Designing a nanobody against a bacterial plasmid stabilization protein

Target, a bacterial plasmid stabilization protein: MNFILSDEARDDLIDIQDYIALDSPRQAERVIDDIFTVFDKLAANPMIGHVREDLTSRPVRFFSVHSYLIIYNATSRPLSIVRILSGYRDIAVLLE

Starting nanobody, numbered sequentially along its chain: EVQLVESGGGLVQAGGSLRLSCVASGIITNKNVLAWYRQPPGNERDWVATIFLSVKSYADSVKGRFTVSRDNAKNTLYLQMNSLEPEDTATYYCWDQQRKIWGQGTLVTVSS

Predicted complex (target, then binder):
């Protein structure tokens, strides 16, 4: 069971880890572990996320974990993790 | 130009242990996506383990027996292999995803 992180998704994870670790390195580890558990879940069952045509015309699906939104290509093999973004950021602009 | 060099491979009896090292000629941090792969004789290169940030991930076939770790001060990635089985016989490679470079490999042979 495999997935690939885009360069942007890798950078998103670094930013998430660094942000949370300012307050709690242990909480940063927990949140990152939870996100990776979801990556494994999505790789095993790619269609469990949902489409947001209101946000993007790209062929991606969305799945939430904590306050973050995982954006991934469900038809790629290995599964491609495109971005991991916090809540109500301007996702449409970031996905252009 | 960064290079990766694996070492620590060799011949070992089933049930034994080995520790592989992968030394980078450049800086390695927790922000690098670093992995071990292996290529059994006559087969495709298979994913073994990845370390990135705080996360260590393993192929099902090695979970509980292999441990990936990193020493940033030495720019070195490790693979501790315990309870080795003949099916673990392969050339082991390290991989740096950001730099898109492979090491040249170290051969592990597990005899029964």
């Amino acid at each position: 069971m495999n997935f690939i992180l885009s360069d942007e998704a890798r950078d998103d994870l670094i930013d998430i880890q660094d942000y949370i670790a300012l307050d709690s390195p242990r909480q940063a580890e927990r949140v990152i572990d939870d996100i990776f558990t979801v990556f494994d879940k999505l790789a095993a069952n790619p269609m469990i996320g949902h489409v947001r045509e209101d946000l993007t015309s790209r062929p991606v699906r969305f799945f939430s974990v904590h306050s973050y939104l995982i954006i991934y290509n469900a038809t790629s093999r290995p599964l491609s993790i495109v971005r991991i973004l916090s809540g109500y950021r301007d996702i449409a602009v970031l996905l252009e | 130009e960064v290079q990766l060099v694996e070492s620590g491979g060799g011949l070992v009896q089933a049930g034994g242990s080995l520790r592989l090292s992968c030394v980078a000629s450049g800086i390695i941090t927790n922000k690098n996506v670093l992995a071990w792969y292996r290529q059994p004789p006559g087969n495709e290169r298979d994913w073994v383990a990845t370390i990135f940030l705080s996360v260590k991930s393993y192929a099902d076939s090695v979970k509980g027996r292999f441990t990936v770790s990193r020493d940033n001060a030495k720019n070195t990635l490790y693979l501790q292999m315990n309870s080795l089985e003949p099916e673990d016989t392969a050339t082991y490679y390290c991989w740096d995803q950001q730099r898109k470079i492979w090491g040249q490999g170290t051969l592990v042979t597990v005899s029964s």

All structures and binding effects here are computed predictions, and only experiments could confirm them.

1. What happens when the binder takes L53D and S54A in CDR2? L53 lies against target L13, Q17 and I32, and S54 rests on target E29. Result: The mutant is predicted to bind far more weakly, and the starting sequence remains the working design. No reliable binding arrangement emerges. Placing a charged aspartate in a largely nonpolar site is a plausible cause, though the substitutions are not tested separately.

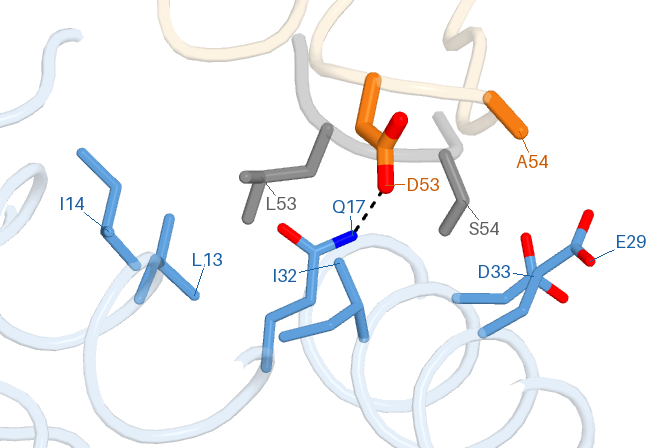
L53D and S54A near target L13, Q17, E29 and I32, with old side chains in gray, new ones in orange and target residues in blue. The close-ups each come from a single predicted structure, whose polar contacts are dashed; the text counts only contacts that most of the models share.

2. How does the binder respond to N30D and K31R in CDR1? N30 only grazes target Q17, while K31 leans on target I14 and forms a salt bridge with target D18. Result: The pair is predicted to stabilize the complex, and both substitutions enter the working design. D30 and R31 touch the same partners as their predecessors, so the contacts do not explain the gain or show which substitution supplies it.

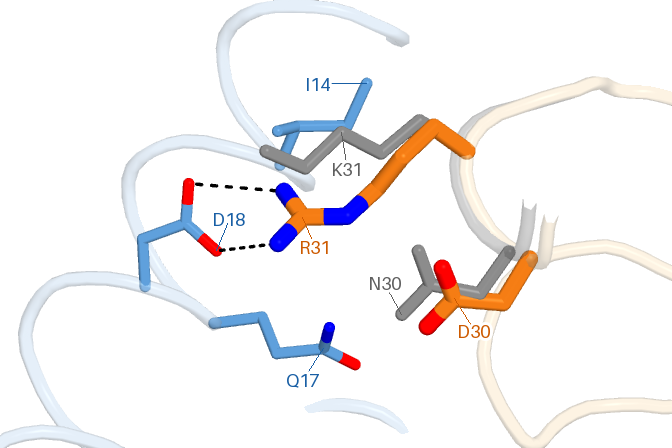
N30D and K31R beside target I14, Q17 and D18.

3. What does S57L do in CDR2? The binder's small, polar S57 makes only glancing contact with target F36. Result: Tighter binding is predicted, and L57 is carried forward in the working design. The leucine settles against F36. Its longer, nonpolar side chain probably covers a part of the aromatic ring that serine leaves open to water.

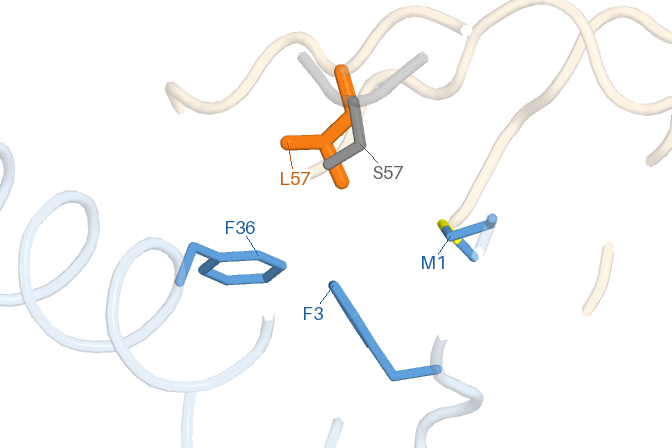
S57L with target M1, F3 and F36.

4. What follows from D30G in CDR1 together with T50W in CDR2? The binder's D30 just brushes target Q17, and its T50 scarcely reaches target M1. Result: This mutant is predicted to destabilize the complex and is set aside. G30 has no lasting target contact. W50 spreads over target M1, L5 and F36, but binder L57 loses its hold on F36. The large ring may displace a useful neighbor, although the glycine could also contribute.

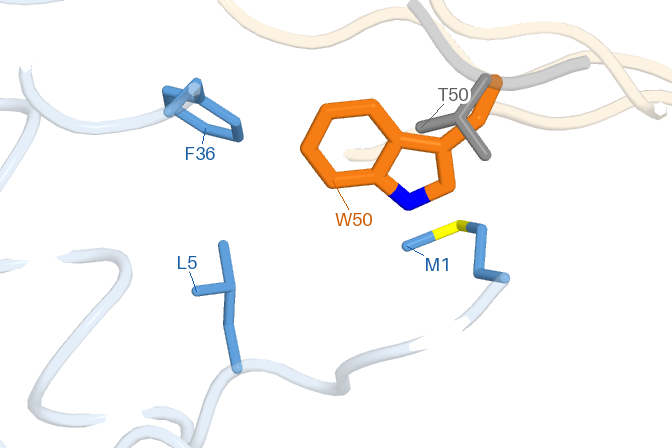
T50W with target M1, L5 and F36.

5. How does R31D affect CDR1? The binder's R31 has a backbone hydrogen bond with target R10, lies along target I14 and pairs with the negative charge of target D18. Result: The mutant is predicted to bind more weakly, so R31 stays. D31 keeps the R10 and I14 contacts but cannot form the salt bridge, whose loss is the likely cost. Binder L53 also trades its contact with target I32 for one with I14.

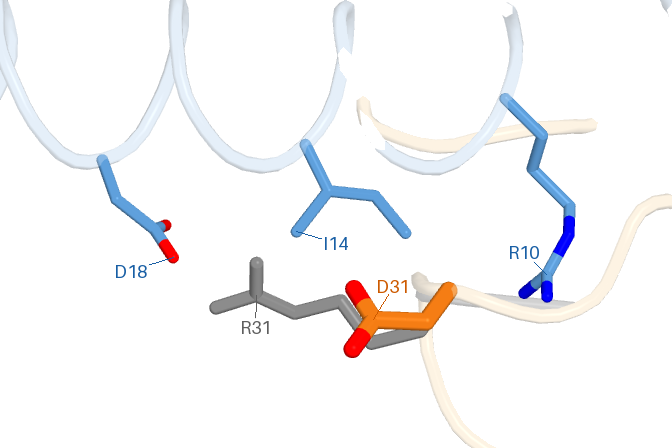
R31D beside target R10, I14 and D18.

6. What does the extra carbon of V55L bring to CDR2? In the working design, V55 sits against target F36. Result: The substitution is predicted to destabilize the complex, and the valine is kept. L55 reaches target I32 and D33 as well as F36, but binder F52 comes away from target L5. The longer side chain may unsettle the loop's fit, so touching more of the target need not help.

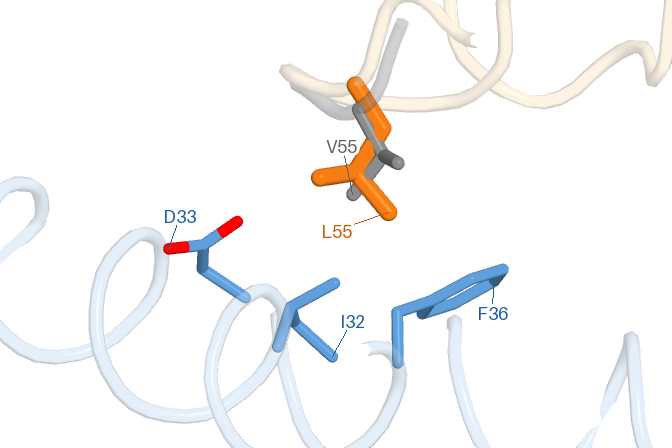
V55L with target I32, D33 and F36.

7. How do T50N and L53D act together in CDR2? The binder's T50 has only slight contact with target M1, whereas its L53 nestles among target L13, Q17 and I32. Result: Much weaker binding is predicted, leaving the working design unchanged. N50 forms a hydrogen bond with target N2, and D53 forms one with Q17. The binder shifts, however: its V33 leaves target R10, and its F52 leaves both R10 and I14. The new polar bonds seem a poor exchange for the lost packing.

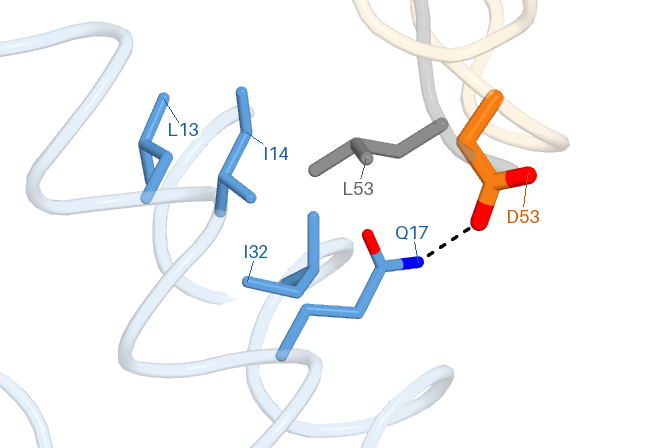
L53D with target L13, I14, Q17 and I32.

8. What comes of R31T in CDR1 combined with Q97R in CDR3? The binder's R31 contacts target R10 and I14 and bridges to D18, while its Q97 forms a hydrogen bond with the backbone of target L5. Result: The pair is predicted to destabilize the complex greatly and is dropped. The binder docks in a different orientation, with T31 only skimming target L5, R10 and F36. R97 forms salt bridges with target D33 and D40 and a hydrogen bond with T37. These attractive pairings apparently cannot replace the original interface.

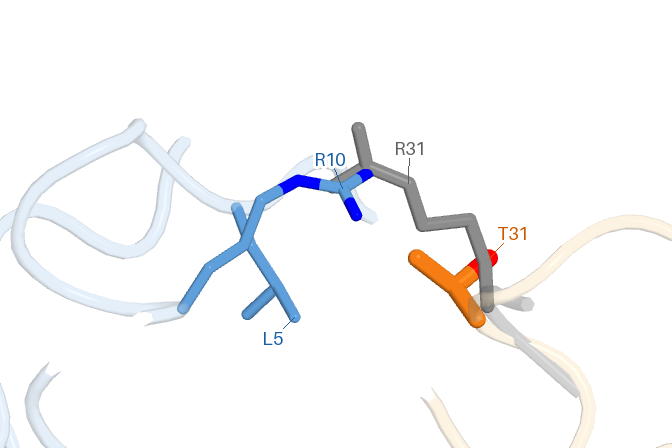
R31T near target L5 and R10, with the old binder laid onto the new pose.

9. What is the effect of F52T in CDR2? The ring of binder F52 sits among target L5, R10, L13, I14 and F36. Result: This mutant is predicted to bind far more weakly, and F52 remains. The binder finds no dependable position on the target. Threonine is much smaller and more polar than phenylalanine, so it probably cannot fill this mostly hydrophobic site.

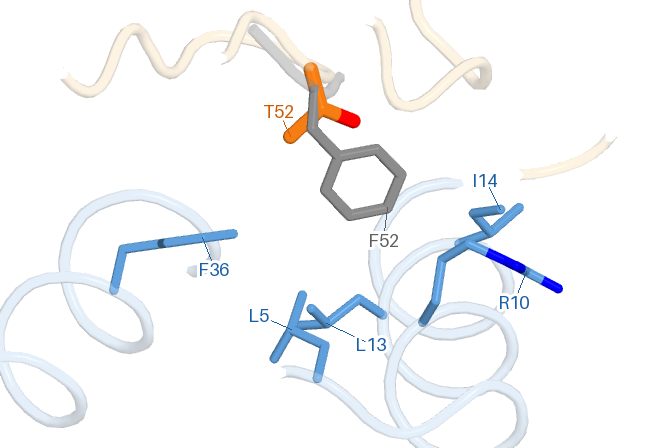
F52T among target L5, R10, L13, I14 and F36.

10. How does CDR2 fare with L53D and S54N? The binder's L53 touches target L13, Q17 and I32, and its S54 meets target E29. Result: A large destabilization of the complex is predicted, so neither substitution is kept. The binder slides, putting D53 against target I14 and near the like charge of D18, while N54 makes a backbone hydrogen bond with Q17. Binder R31 switches from target D18 to D11, V55 leaves target F36 for I14 and Q17, and Q98 loses target R10. D53 is common to mutants 1, 7 and 10, which makes it the likely culprit, though it is never tested alone.

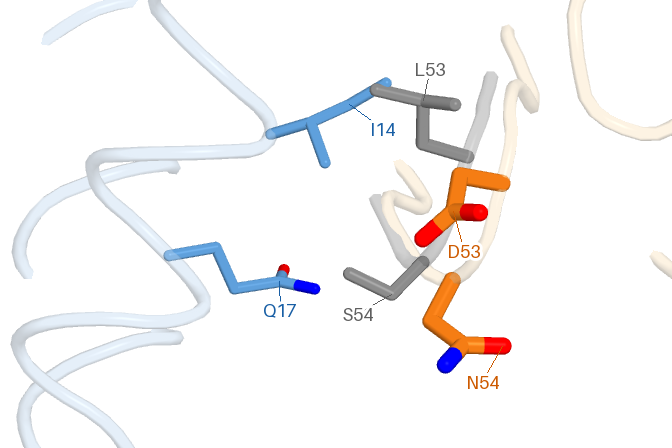
L53D and S54N near target I14 and Q17, with the old binder laid onto the new pose.

11. What happens with L57D in CDR2 and Q98Y in CDR3? The binder's L57 covers target F36, and its Q98 lies against target R10. Result: The mutant is predicted to bind more weakly and is not adopted. Y98 still rests on R10, but D57 gives up F36 and sits close to target D40. Lost nonpolar contact and repulsion between the aspartates could explain the decline, though the tyrosine may share the blame.

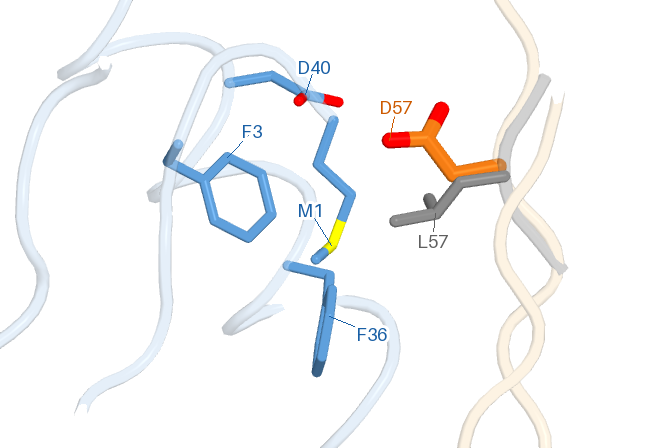
L57D with target F3, F36 and D40.

12. What does R31T do by itself? In CDR1, the binder's R31 has its backbone hydrogen bond with target R10, its contact with I14 and its salt bridge with D18. Result: The substitution is predicted to destabilize the complex, so the arginine stays. T31 retains R10 and I14 but loses D18. Since a neutral residue suffers as aspartate does, the missing positive partner for D18 probably matters. The milder loss than in mutant 8 also suggests that Q97R adds harm there.

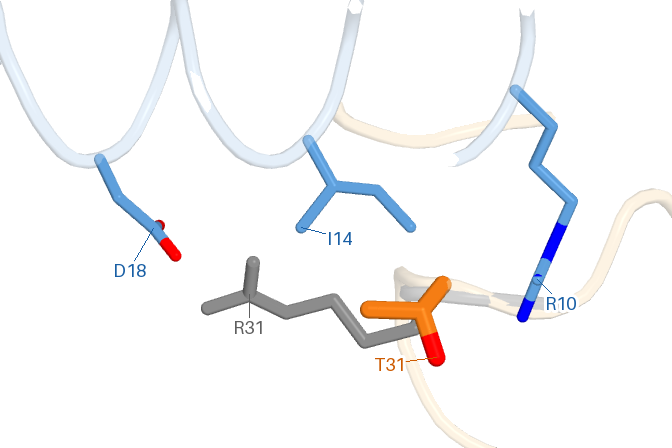
R31T beside target R10, I14 and D18.

13. How does R31D in CDR1 combine with L57F in CDR2? The binder's R31 meets target R10, I14 and D18, and its L57 leans on target F36. Result: Binding is predicted to be much weaker, and the working design stands. D31 again keeps R10 and I14 without the salt bridge, while F57 extends across target F3, F36 and D40. R31D alone costs less, so the phenylalanine appears to add a penalty in this setting, one that its wider contacts do not explain.

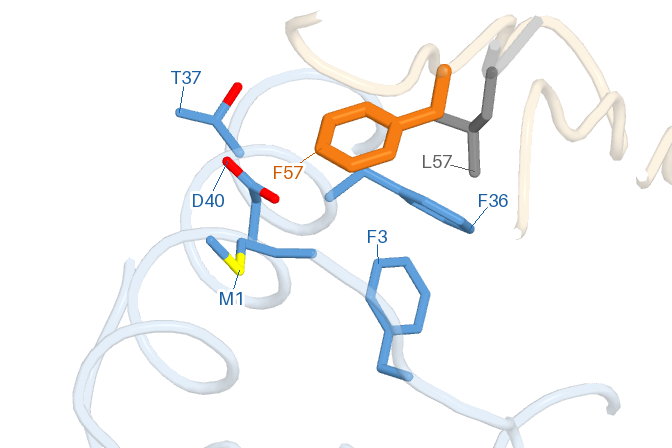
L57F with target F3, F36 and D40.

14. What changes with R31S in CDR1? The binder's arginine spans target R10, I14 and D18, and serine is a much shorter, uncharged replacement. Result: The mutant is predicted to bind far more weakly and is discarded. S31 still touches I14, but both the D18 salt bridge and the backbone hydrogen bond with R10 are gone. Aspartate and threonine each preserve that hydrogen bond as single substitutions, which may be why they cost less.

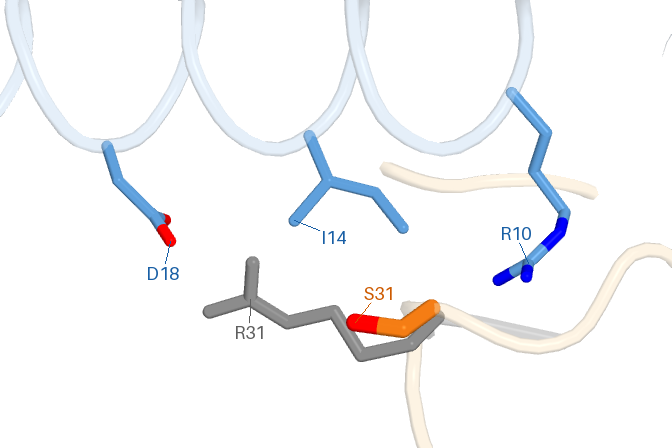
R31S beside target R10, I14 and D18.

15. How does S54L play out in CDR2? The binder's S54 rests against the acidic target residue E29. Result: Weaker binding is predicted, so the serine is retained. L54 also lies against E29, but its neighbor L53 loses contact with target I32. A bulky, nonpolar side chain probably gains little beside a charged residue, and it may nudge L53 out of place.

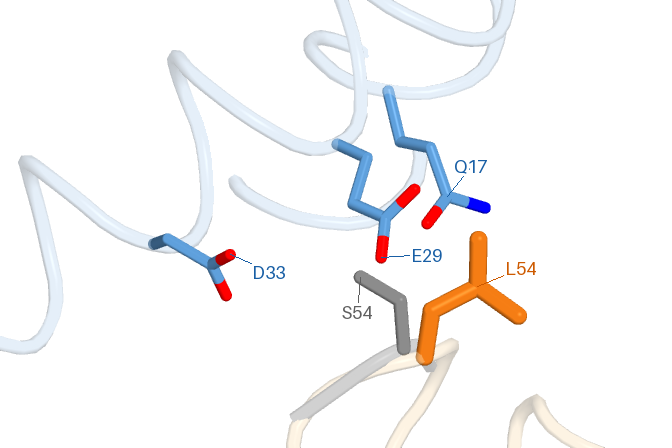
S54L with target Q17, E29 and D33.

16. What do L53V in CDR2 and Q98E in CDR3 do together? The binder's L53 reaches target L13, Q17 and I32, while its Q98 touches the positively charged target R10. Result: They are predicted to destabilize the complex severely, and neither is carried forward. E98 adds a salt bridge with R10, binder S54 gains a hydrogen bond with Q17, and binder V55 picks up I32. The shorter V53, however, keeps only Q17. As with aspartate there, losing the leucine's reach to L13 and I32 is a likely cause, although the effect of E98 is not isolated.

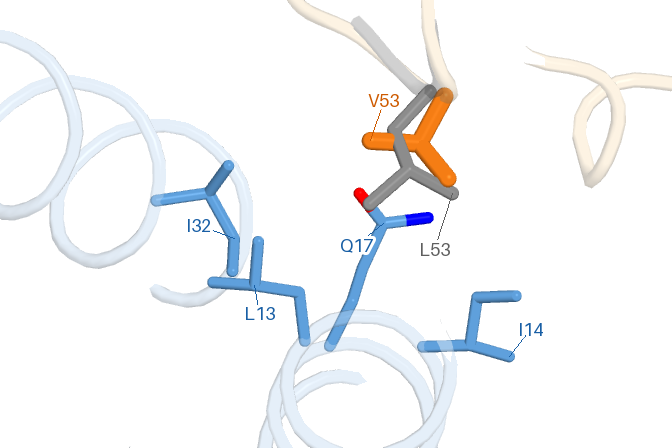
L53V with target L13, Q17 and I32.

17. What results from F52D in CDR2? The binder's F52 contacts the nonpolar target residues L5, L13, I14 and F36, along with the basic R10. Result: This mutant is predicted to bind much more weakly, so F52 stays. D52 forms a salt bridge with R10 and touches F36, but abandons L5, L13 and I14. Elsewhere on the binder, R31 swaps target D18 for D11, and D30 bonds to target Q17 while nearing the like charge of D18. Binder V33 and framework residue W47 lose target R10 and M1, respectively. Together with F52T, this suggests that the site needs a large hydrophobic side chain more than a charge partner.

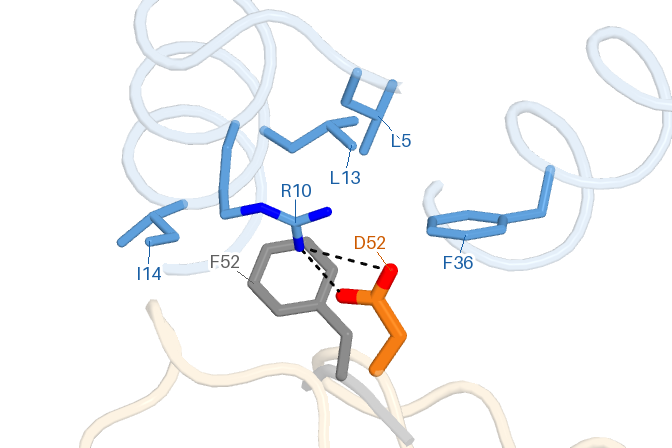
F52D among target L5, R10, L13, I14 and F36.

18. How does the binder respond to V33I in CDR1 and Q98N in CDR3? Its V33 and Q98 both lie against target R10. Result: The mutant is predicted to bind more tightly and becomes the working design. I33 keeps R10 and also reaches target L5, while N98 stays against R10 and adds a hydrogen bond to it. Each small adjustment plausibly improves the fit while preserving an existing contact, but the credit cannot be divided between them.

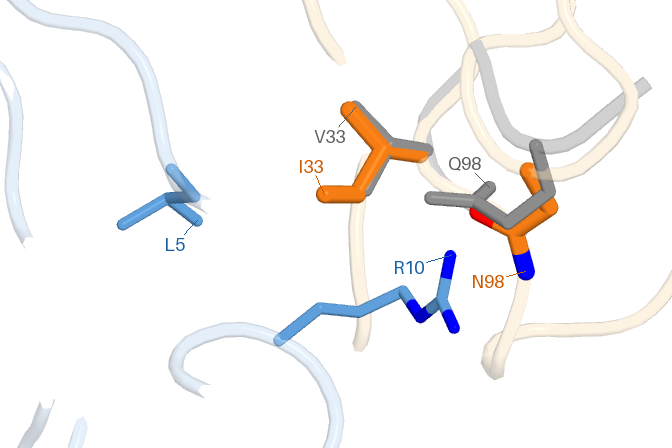
V33I and Q98N with target L5 and R10.

The best design overall is mutant 18, which carries N30D, K31R, V33I, S57L and Q98N. Its interface is modelled with confidence, and it is predicted to bind far more tightly than the starting nanobody.

Final sequence: EVQLVESGGGLVQAGGSLRLSCVASGIITDRNILAWYRQPPGNERDWVATIFLSVKLYADSVKGRFTVSRDNAKNTLYLQMNSLEPEDTATYYCWDQNRKIWGQGTLVTVSS

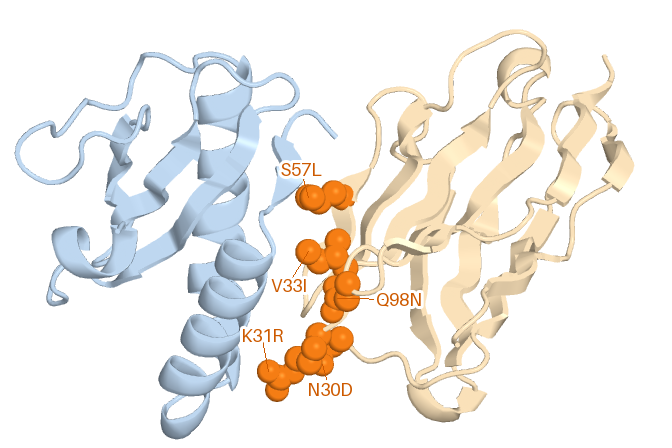
The whole final complex, with the target in pale blue, the binder in pale orange and the side chains that differ from the start as orange spheres.

For this target, the predictions favor a hydrophobic core built on CDR2. Binder position 52 needs a large nonpolar side chain such as phenylalanine to cover target L5, L13, I14 and F36. Position 53 does best with leucine reaching target L13 and I32. Valine at 55 and leucine at 57 suit target F36, and a small serine at 54 suits the spot beside target E29.

Around that core, the predictions favor a long, positive side chain at binder position 31 to pair with target D18. Isoleucine at 33 and asparagine at 98 are favored as a pair around target R10. The final model also has binder Q97 bonded to the backbone of target L5, binder K100 paired with target D7 and binder W47 against target M1, though none of these positions is varied alone.

The predictions disfavor small or acidic residues at binder positions 31, 52 and 53, and probably an acid at 57, near target D40. Extra bulk at 54 and 55 is also disfavored, as are the mutants with aromatic rings at 50 or 57. New salt bridges and hydrogen bonds appear to help little when the core packing is lost to make them.